# Mutations in a minibinder against an Actinomycetota thioesterase domain-containing protein

The target was a thioesterase domain-containing protein from Actinomycetota.

Target sequence: MAREGPFWDVMEGRVAPPPAAGTLGWELRSVDPDAGTIEVGFTASEQFLNPVGVVQGGFLAAMLDDTLGPALVATLGPGEFAPTTDLHVQFLRAARPGRLIGRGRVVRRGTNIGFLAGELLDESGEIVAVATATAQIRTQRA

Starting binder sequence: SLEELVDYLLGRRDVLKVRIENTKLAAKVYREQLAAGKGEEDFGNYDLVDPEEIDDYIDQLEEELEELEERIEELEEEEEEERRRRRRRR

Modelled complex:
Amino acid sequence: MAREGPFWDVMEGRVAPPPAAGTLGWELRSVDPDAGTIEVGFTASEQFLNPVGVVQGGFLAAMLDDTLGPALVATLGPGEFAPTTDLHVQFLRAARPGRLIGRGRVVRRGTNIGFLAGELLDESGEIVAVATATAQIRTQRA
Amino acid sequence: SLEELVDYLLGRRDVLKVRIENTKLAAKVYREQLAAGKGEEDFGNYDLVDPEEIDDYIDQLEEELEELEERIEELEEEEEEERRRRRRRR
């Protein structure tokens, strides 16, 4: 099923992926824009580590931003965009280099604001971090 | 408008509920890791983490939720009264 909008432009190859997706190893695993849910993969590289060998929280936060945002952006049509206005992250477990899975959802879509939530899991399926966010839904002027 | 404010506060309520659930999960995970002896090696100084402070924070968030739900209810009554006034004027 062909959908139109900024998320689908990238996913269907009409627009190049953003460089940040490459840095994080972002990979779409599944998306359901009708339910407002998404599942994405990330690769935590050794370049993300602090001195004790765990992934710095800032990179986990970036992965969560790239999980929650796309859940909303996948629901948008042409000319729409949704900058995140806040992101609240709670870190639960240490993460090591390797694969991480983000699961995101649109908790509520108000008139012009999306309310978002999600979590980041390690390869064993344990939650390493959780997040909530808000985003403004905007339309570009012609 | 009053309708836009109510819609926004419902969104805030829904996110606050998730944040409460997330904070409860965090407290559970921290307690499990402390009991297993993993704190300092995995998260640094878990001896400095006080799960009872997290429980107090959960109580604060639940109080905020109650206040928000009361505010939403009040605004919903105002919204309904406005609709009744508009119908009477027609």

All structures and outcomes were computed from predicted models of the interface, not measured.

## Trial 1

With p.Val18Leu, p.Leu25Tyr, p.Val29Tyr and p.Gln33Phe in the binder's first helix, predicted binding fell far below that of the starting design, the initial template. Binder Val18 had rested against target Ala117 and Thr132, and binder Leu25 and Val29 against target Leu92. The added bulk may have crowded the interface, but the mutant could not be placed reliably enough to tell.

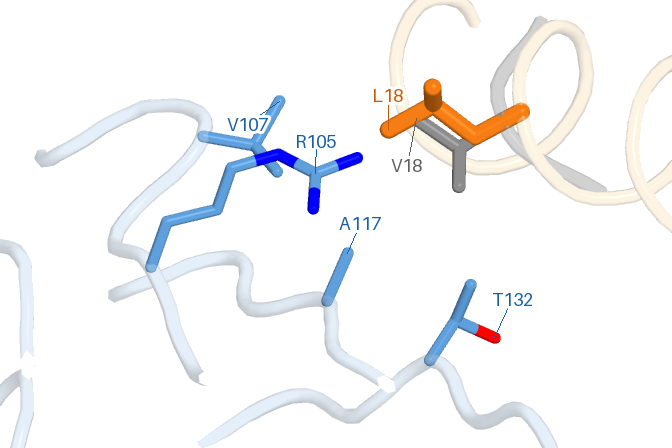
Binder p.Val18Leu near target Arg105, Val107, Ala117 and Thr132, with the old side chain gray, the new one orange and target residues blue. Dashes in these pictures mark polar contacts in a single prediction; the text counts only contacts that most of the models share.

## Trial 2

Combining p.Gly11Gln and p.Ala26Phe made the binder much less likely to bind, by the model. In the template, Gly11 grazed target Arg108 and Phe115, and binder Ala26 lay against target Leu92. Either site may have lacked room for its replacement, although the mutant's position was again too uncertain to assign contacts.

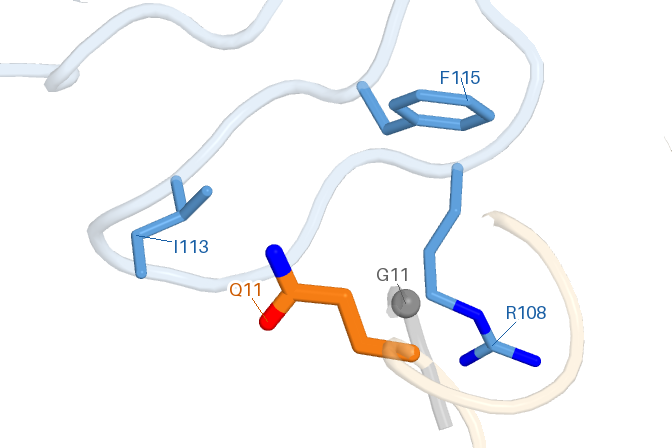
Binder p.Gly11Gln beside target Arg108, Ile113 and Phe115.

## Trial 3

The mutations p.Gly11Glu, p.Leu25Phe, p.Tyr30Val and p.Asp42Glu were predicted to impair binding severely. The binder shifted, bringing its Glu11 against target Ile113 and moving residue 25 from target Leu92 to Ile127 and Val130. Binder Val30 could not make tyrosine's hydrogen bond to the target Phe91 backbone. Contacts formed elsewhere but apparently did not compensate, as binder Tyr8 left target Ile113 and Phe115, and binder Asp7 lost its salt bridge to target Arg108.

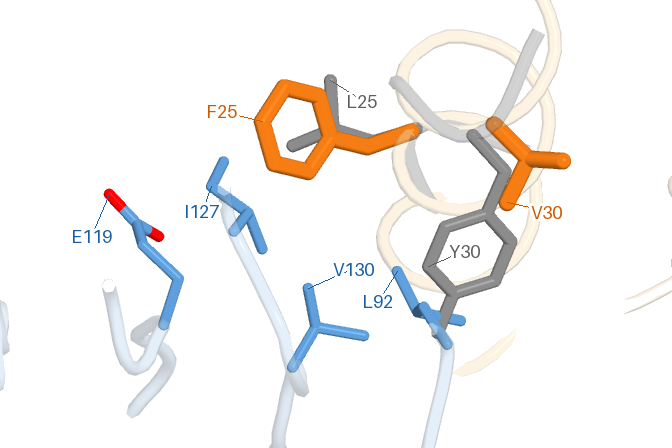
Binder p.Leu25Phe and p.Tyr30Val near target Leu92, Glu119, Ile127 and Val130, with the old binder overlaid on the new pose.

## Trial 4

A variant carrying p.Tyr8Ser, p.Val18Thr, p.Tyr30Phe and p.Phe43Met was predicted to bind far more weakly. Binder Ser8 scarcely reached target Ile113 and Phe115, and the more polar binder Thr18 kept target Thr132 but lost Ala117. Binder Phe30 lacked the hydrogen bond to target Phe91, while Met43, in the binder's loop, gave up packing against target Arg93. The cumulative loss of nonpolar contact was a plausible cause.

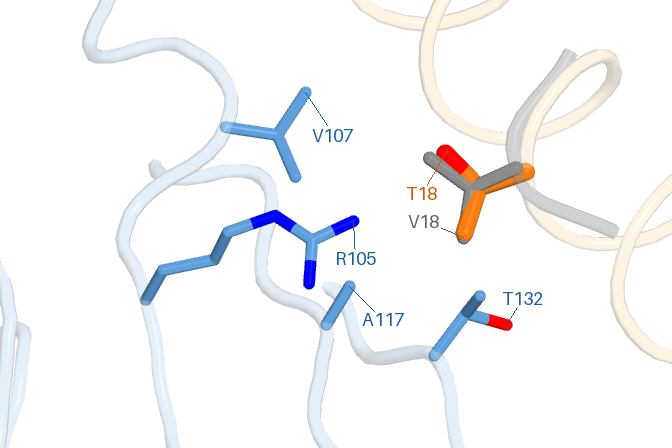
Binder p.Val18Thr with target Arg105, Val107, Ala117 and Thr132.

## Trial 5

The pair p.Gly11Ala and p.Leu25Tyr was computed to be strongly unfavorable. Binder Ala11 packed against target Arg108 and Phe115, and binder Tyr25 retained target Leu92. However, binder Asp7 lost its salt bridge to target Arg108, and binder Ala26 parted from target Leu92. The larger side chains may have kept neighboring parts of the helix from seating closely.

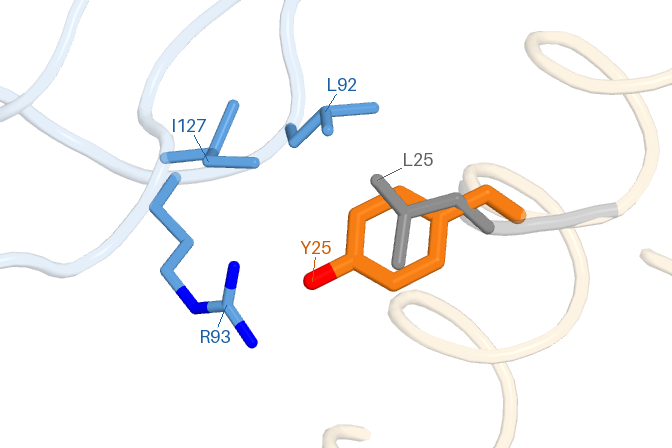
Binder p.Leu25Tyr next to target Leu92, Arg93 and Ile127.

## Trial 6

Predicted binding was reduced by p.Tyr8Phe together with p.Val18Glu. Binder Phe8 preserved the packing against target Ile113 and Phe115. Binder Glu18 formed a salt bridge with target Arg105 and touched Val107 and Ala117, but left Thr132. The ion pair may not have repaid the cost of moving a charge onto this largely nonpolar patch, although the missing tyrosine hydroxyl could also have mattered.

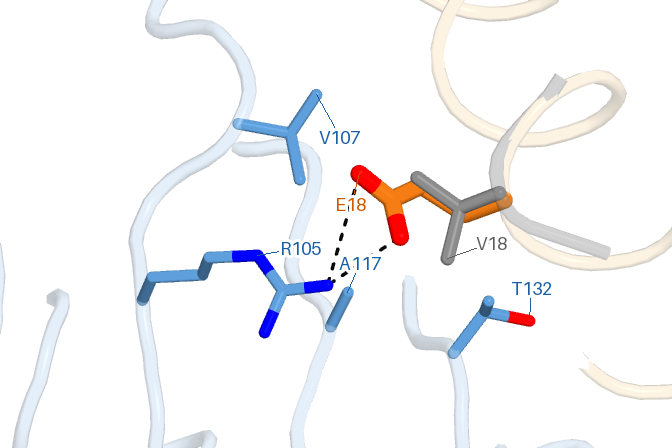
Binder p.Val18Glu among target Arg105, Val107, Ala117 and Thr132.

## Trial 7

After p.Arg12Trp and p.Ala26Val, predicted binding was essentially unchanged. Despite its size, binder Trp12 only brushed target Phe115, against which the arginine had packed. Binder Val26 kept target Leu92 and added Gln90, showing that this site had room for more than a methyl group. A small loss and a small gain may have canceled.

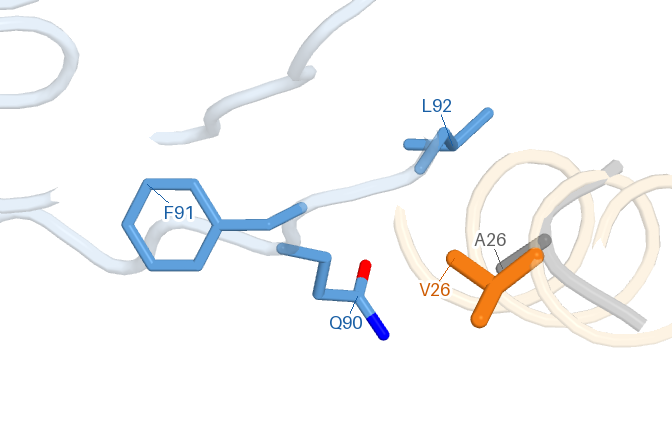
Binder p.Ala26Val alongside target Gln90, Phe91 and Leu92.

## Trial 8

Introducing p.Asp7Tyr, p.Tyr30Ile, p.Gln33Tyr and p.Phe43Gln left the binder far less likely to bind, by the model. Binder Tyr7 exchanged the salt bridge to target Arg108 for packing and backbone hydrogen bonds at target Arg109 and Gly110. Binder Ile30, Tyr33 and Gln43 had no persistent contact with the target. The loss of their hold on target Phe91, Leu92 and Arg93 probably outweighed the new contacts.

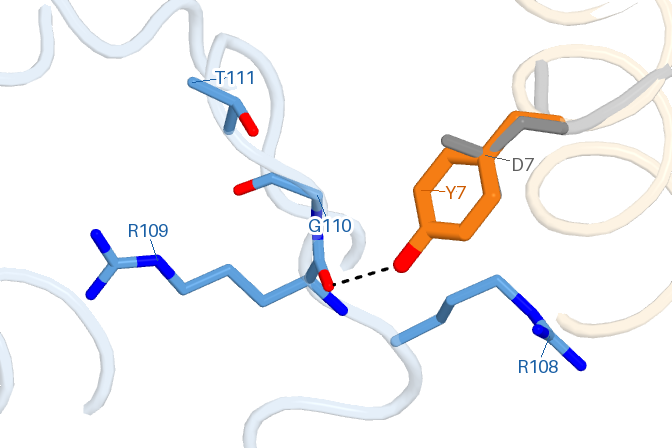
Binder p.Asp7Tyr near target Arg108, Arg109, Gly110 and Thr111.

## Trial 9

The set p.Leu10Pro, p.Val15Ala, p.Arg19Glu and p.Phe43Met had little net effect on predicted binding. Binder Pro10 largely withdrew from target Arg108, Ala15 from target Thr132 and Met43 from target Arg93. Binder Glu19 lost arginine's packing against target His88 and hydrogen bond to Thr132. Meanwhile, binder Asp7 moved from target Arg108 to the Gly110–Asn112 loop. These contacts did not readily explain why so many losses were tolerated.

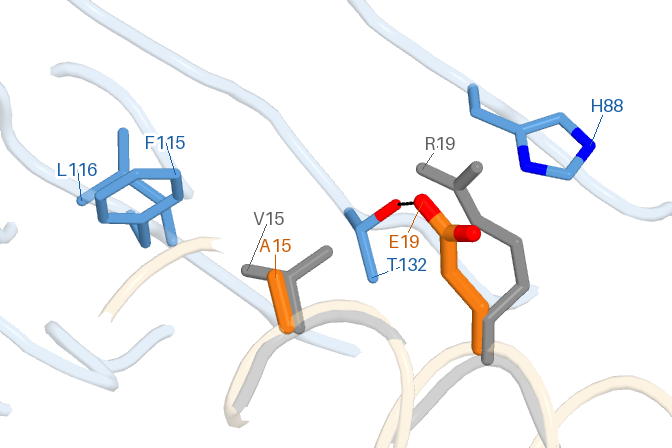
Binder p.Val15Ala and p.Arg19Glu with target His88, Phe115, Leu116 and Thr132.

## Trial 10

With p.Asp14Pro, p.Val15Thr, p.Arg19Tyr and p.Leu25Val, the binder was predicted to bind more weakly. Its Pro14 touched target Val107 in place of the Arg108 salt bridge, and its Thr15 lost target Phe115. Binder Tyr19 moved from target His88 and Thr132 to Gln90, and the shorter binder Val25 hardly reached target Leu92. Thinner packing may have contributed, as may a mid-helix proline, which cannot donate a backbone hydrogen bond.

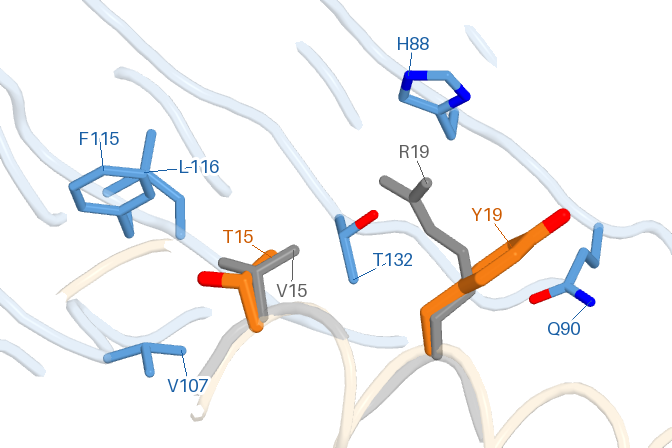
Binder p.Val15Thr and p.Arg19Tyr near target His88, Gln90, Val107, Phe115, Leu116 and Thr132.

## Trial 11

Predicted binding stayed about level with p.Arg12Met, p.Lys17Glu, p.Asn22Asp and p.Tyr30Trp. Binder Met12 and Asp22 maintained packing against target Phe115 and Val130, respectively, and binder position 17 remained off the interface. Binder Trp30, another aromatic hydrogen-bond donor, reproduced tyrosine's contacts with target Phe91 and Leu92. This conservation was consistent with the outcome, although binder Asp7 lost its salt bridge to target Arg108.

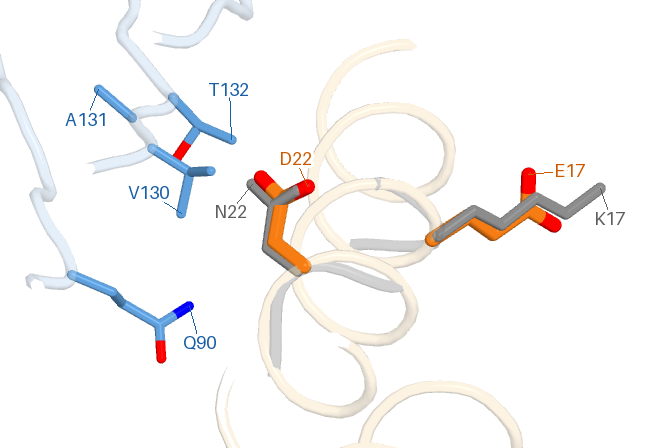
Binder p.Asn22Asp and p.Lys17Glu, shown with target Gln90, Val130, Ala131 and Thr132.

## Trial 12

Together, p.Val15Leu and p.Ala26Lys were predicted to improve binding. Binder Leu15 kept valine's contacts with target Phe115 and Thr132 and extended to Val107. Binder Lys26 packed against target Leu92, as alanine had. Leucine's longer nonpolar side chain may have covered the target's strands more fully, but neither mutation was tested alone. Both were carried forward in the new template.

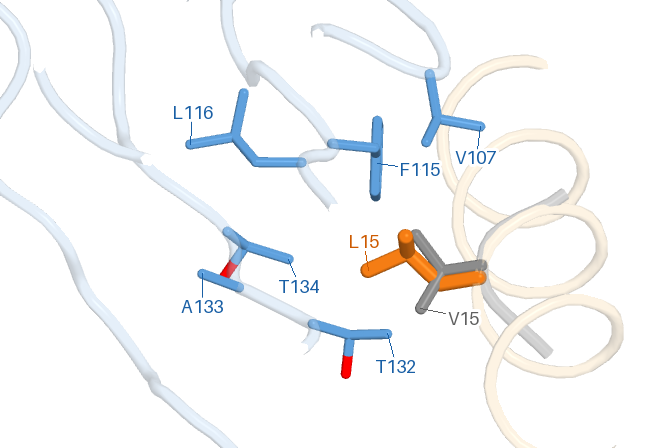
Binder p.Val15Leu facing target Val107, Phe115, Leu116, Thr132, Ala133 and Thr134.

## Trial 13

Adding p.Arg12Met, p.Asp14Glu, p.Asn22Gln and p.Tyr57Glu gave a design predicted to bind more tightly than that template. Binder Gln22, one methylene longer than asparagine, kept target Val130, packed against Ala131 and hydrogen-bonded to the Gly118 and Ala131 backbones. Satisfying these polar groups on the target's strands was a plausible, though not isolated, source of the gain.

Binder Met12 kept target Phe115 but lost the salt bridge that arginine had made to target Asp86 in the template. Binder Glu14 gave up the salt bridge to target Arg108, and Glu57, in the second helix, remained peripheral. Binder Val18 replaced Leu15 against target Val107, and binder Lys26 reached target Gln90. All four mutations entered the template.

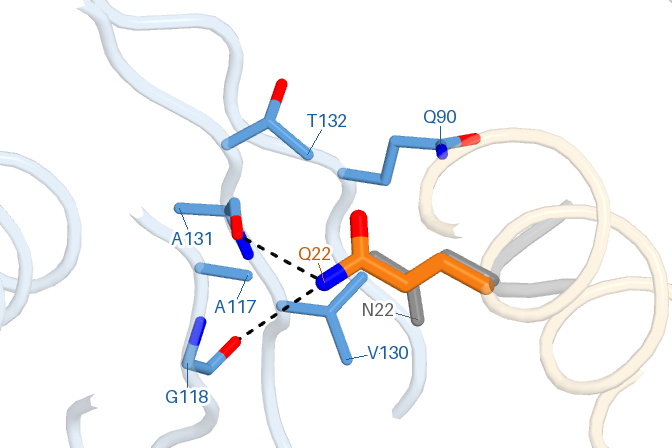
Binder p.Asn22Gln with target Gln90, Ala117, Gly118, Val130, Ala131 and Thr132.

## Trial 14

The combination of p.Glu14Asp, p.Leu25Phe, p.Tyr30Phe and p.Asp42Glu was computed to be roughly neutral. Binder Asp14 regained its salt bridge to target Arg108 as binder Asp7 lost its own. Binder Phe25 added target Ile127 to its Leu92 contact. Binder Phe30 kept target Leu92 without the Phe91 hydrogen bond, and binder Glu42 lost a backbone hydrogen bond to target Ala94. The extra packing may have offset these losses, and neither hydrogen bond appeared indispensable here.

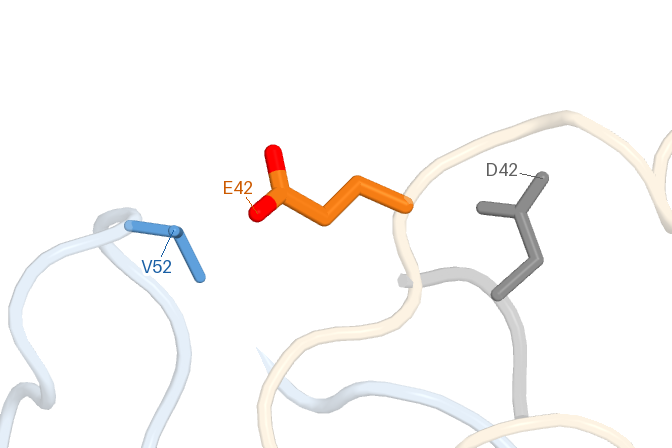
Binder p.Asp42Glu and target Val52, with the old binder superposed on the new pose.

## Trial 15

Binding was predicted to be impaired by p.Glu14Met, p.Val18Ala, p.Lys26Phe and p.Glu41Ile. Binder Met14 packed against target Val107, but the small binder Ala18 lost its packing against target Val107 and Thr132. Binder Phe26 kept target Leu92 without Gln90, and binder Ile41 lay clear of the target. Binder Tyr30 also detached from target Phe91 and Leu92, possibly displaced by the new ring one helical turn away.

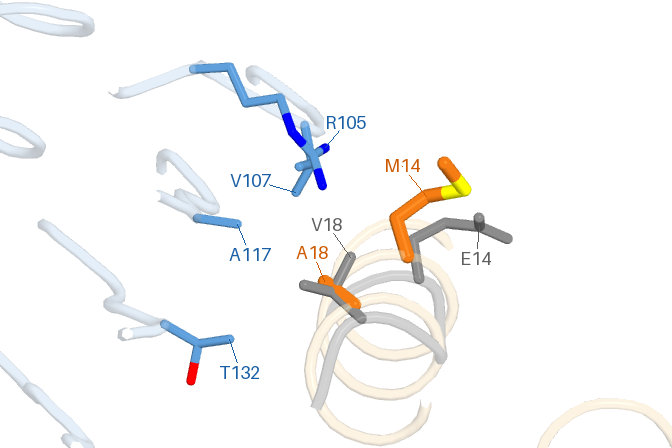
Binder p.Val18Ala and p.Glu14Met near target Arg105, Val107, Ala117 and Thr132.

## Trial 16

The mutations p.Tyr8Lys, p.Gly11Ala, p.Glu14Gln and p.Tyr46Phe made the design less likely to bind, by the model. Binder Lys8 abandoned the nonpolar surface of target Ile113 and Phe115. Binder Ala11 again packed against target Arg108 and Phe115, while binder Asp7 lost a hydrogen bond to the target Thr111 backbone and binder Val18 left target Val107. A new hydrogen bond from binder Gln14 to target Arg108 and a marginal contact between binder Phe46 and target Leu92 apparently did not make up for these losses.

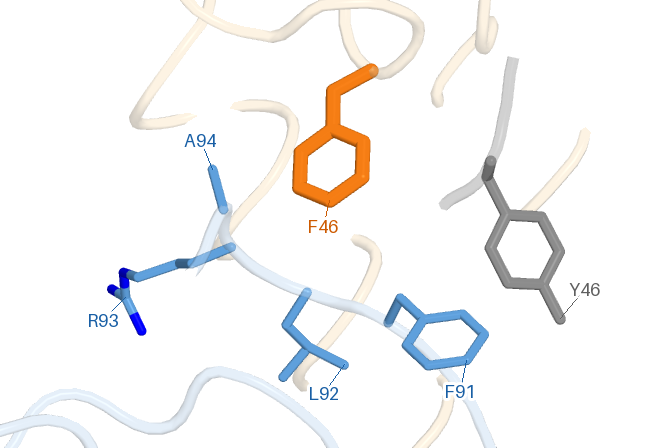
Binder p.Tyr46Phe near target Phe91, Leu92, Arg93 and Ala94, with the old binder overlaid on the new pose.

## Trial 17

With p.Asp59Glu and p.Glu79Leu, predicted binding was practically unchanged. Both positions lay in the binder's second helix and had no lasting target contact before or after mutation, consistent with the outcome. Binder Asn45 gained packing against target Phe91 without evident benefit.

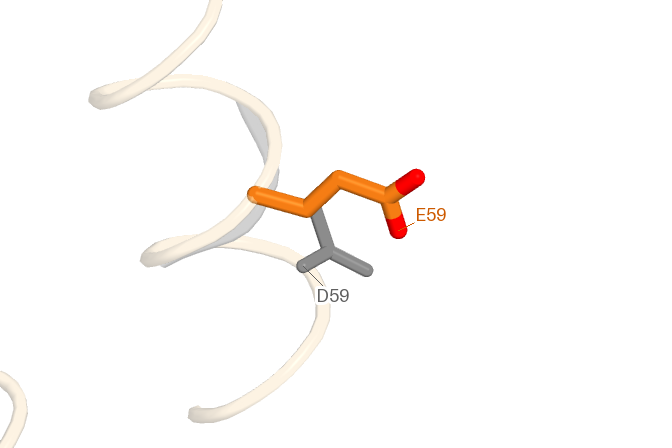
Binder p.Asp59Glu, with no target residue close enough to be drawn.

## Final design and the target's preferences

The best design was the template from trial 13. It carried p.Arg12Met, p.Asp14Glu, p.Val15Leu, p.Asn22Gln, p.Ala26Lys and p.Tyr57Glu, had a confidently modelled interface and was predicted to bind more tightly than the starting design.

Final binder sequence: SLEELVDYLLGMRELLKVRIEQTKLKAKVYREQLAAGKGEEDFGNYDLVDPEEIDDEIDQLEEELEELEERIEELEEEEEEERRRRRRRR

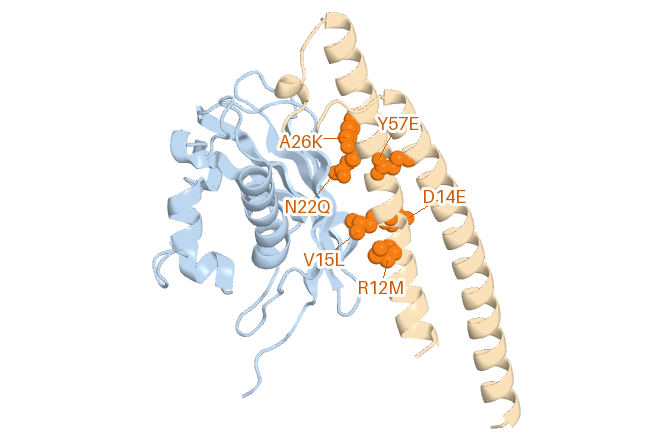
The final complex, with the target pale blue, the binder pale orange and side chains that differ from the start as orange spheres.

The predictions favored a first helix lying closely along the target's strands, although grouped mutations left every single-position preference an inference. Binder Tyr8, Met12 and Leu15 covered target Phe115, with Tyr8 also reaching Ile113, and binder Val18 supplied a compact nonpolar fit against target Val107 and Thr132. Mid-helix, the favored design used a neutral amide, Gln22, to reach the target Gly118 and Ala131 backbones. Binder Asp7 paired with target Arg108 and binder Arg19 hydrogen-bonded to target Thr132, although both interactions could be lost at little net predicted cost.

Around target Leu92, the predictions favored aliphatic packing from binder Leu25, Lys26 and Val29, with an aromatic residue at position 30. Tyrosine or tryptophan there also hydrogen-bonded to the target Phe91 backbone, and phenylalanine was tolerated at positions 25 and 30 in one combination.

Every variant that replaced binder Tyr8, Gly11 or Val18 had reduced predicted binding. So did every variant with tyrosine at binder position 25, phenylalanine at 26 or an aliphatic residue at 30, making these the changes that the predictions most consistently argued against.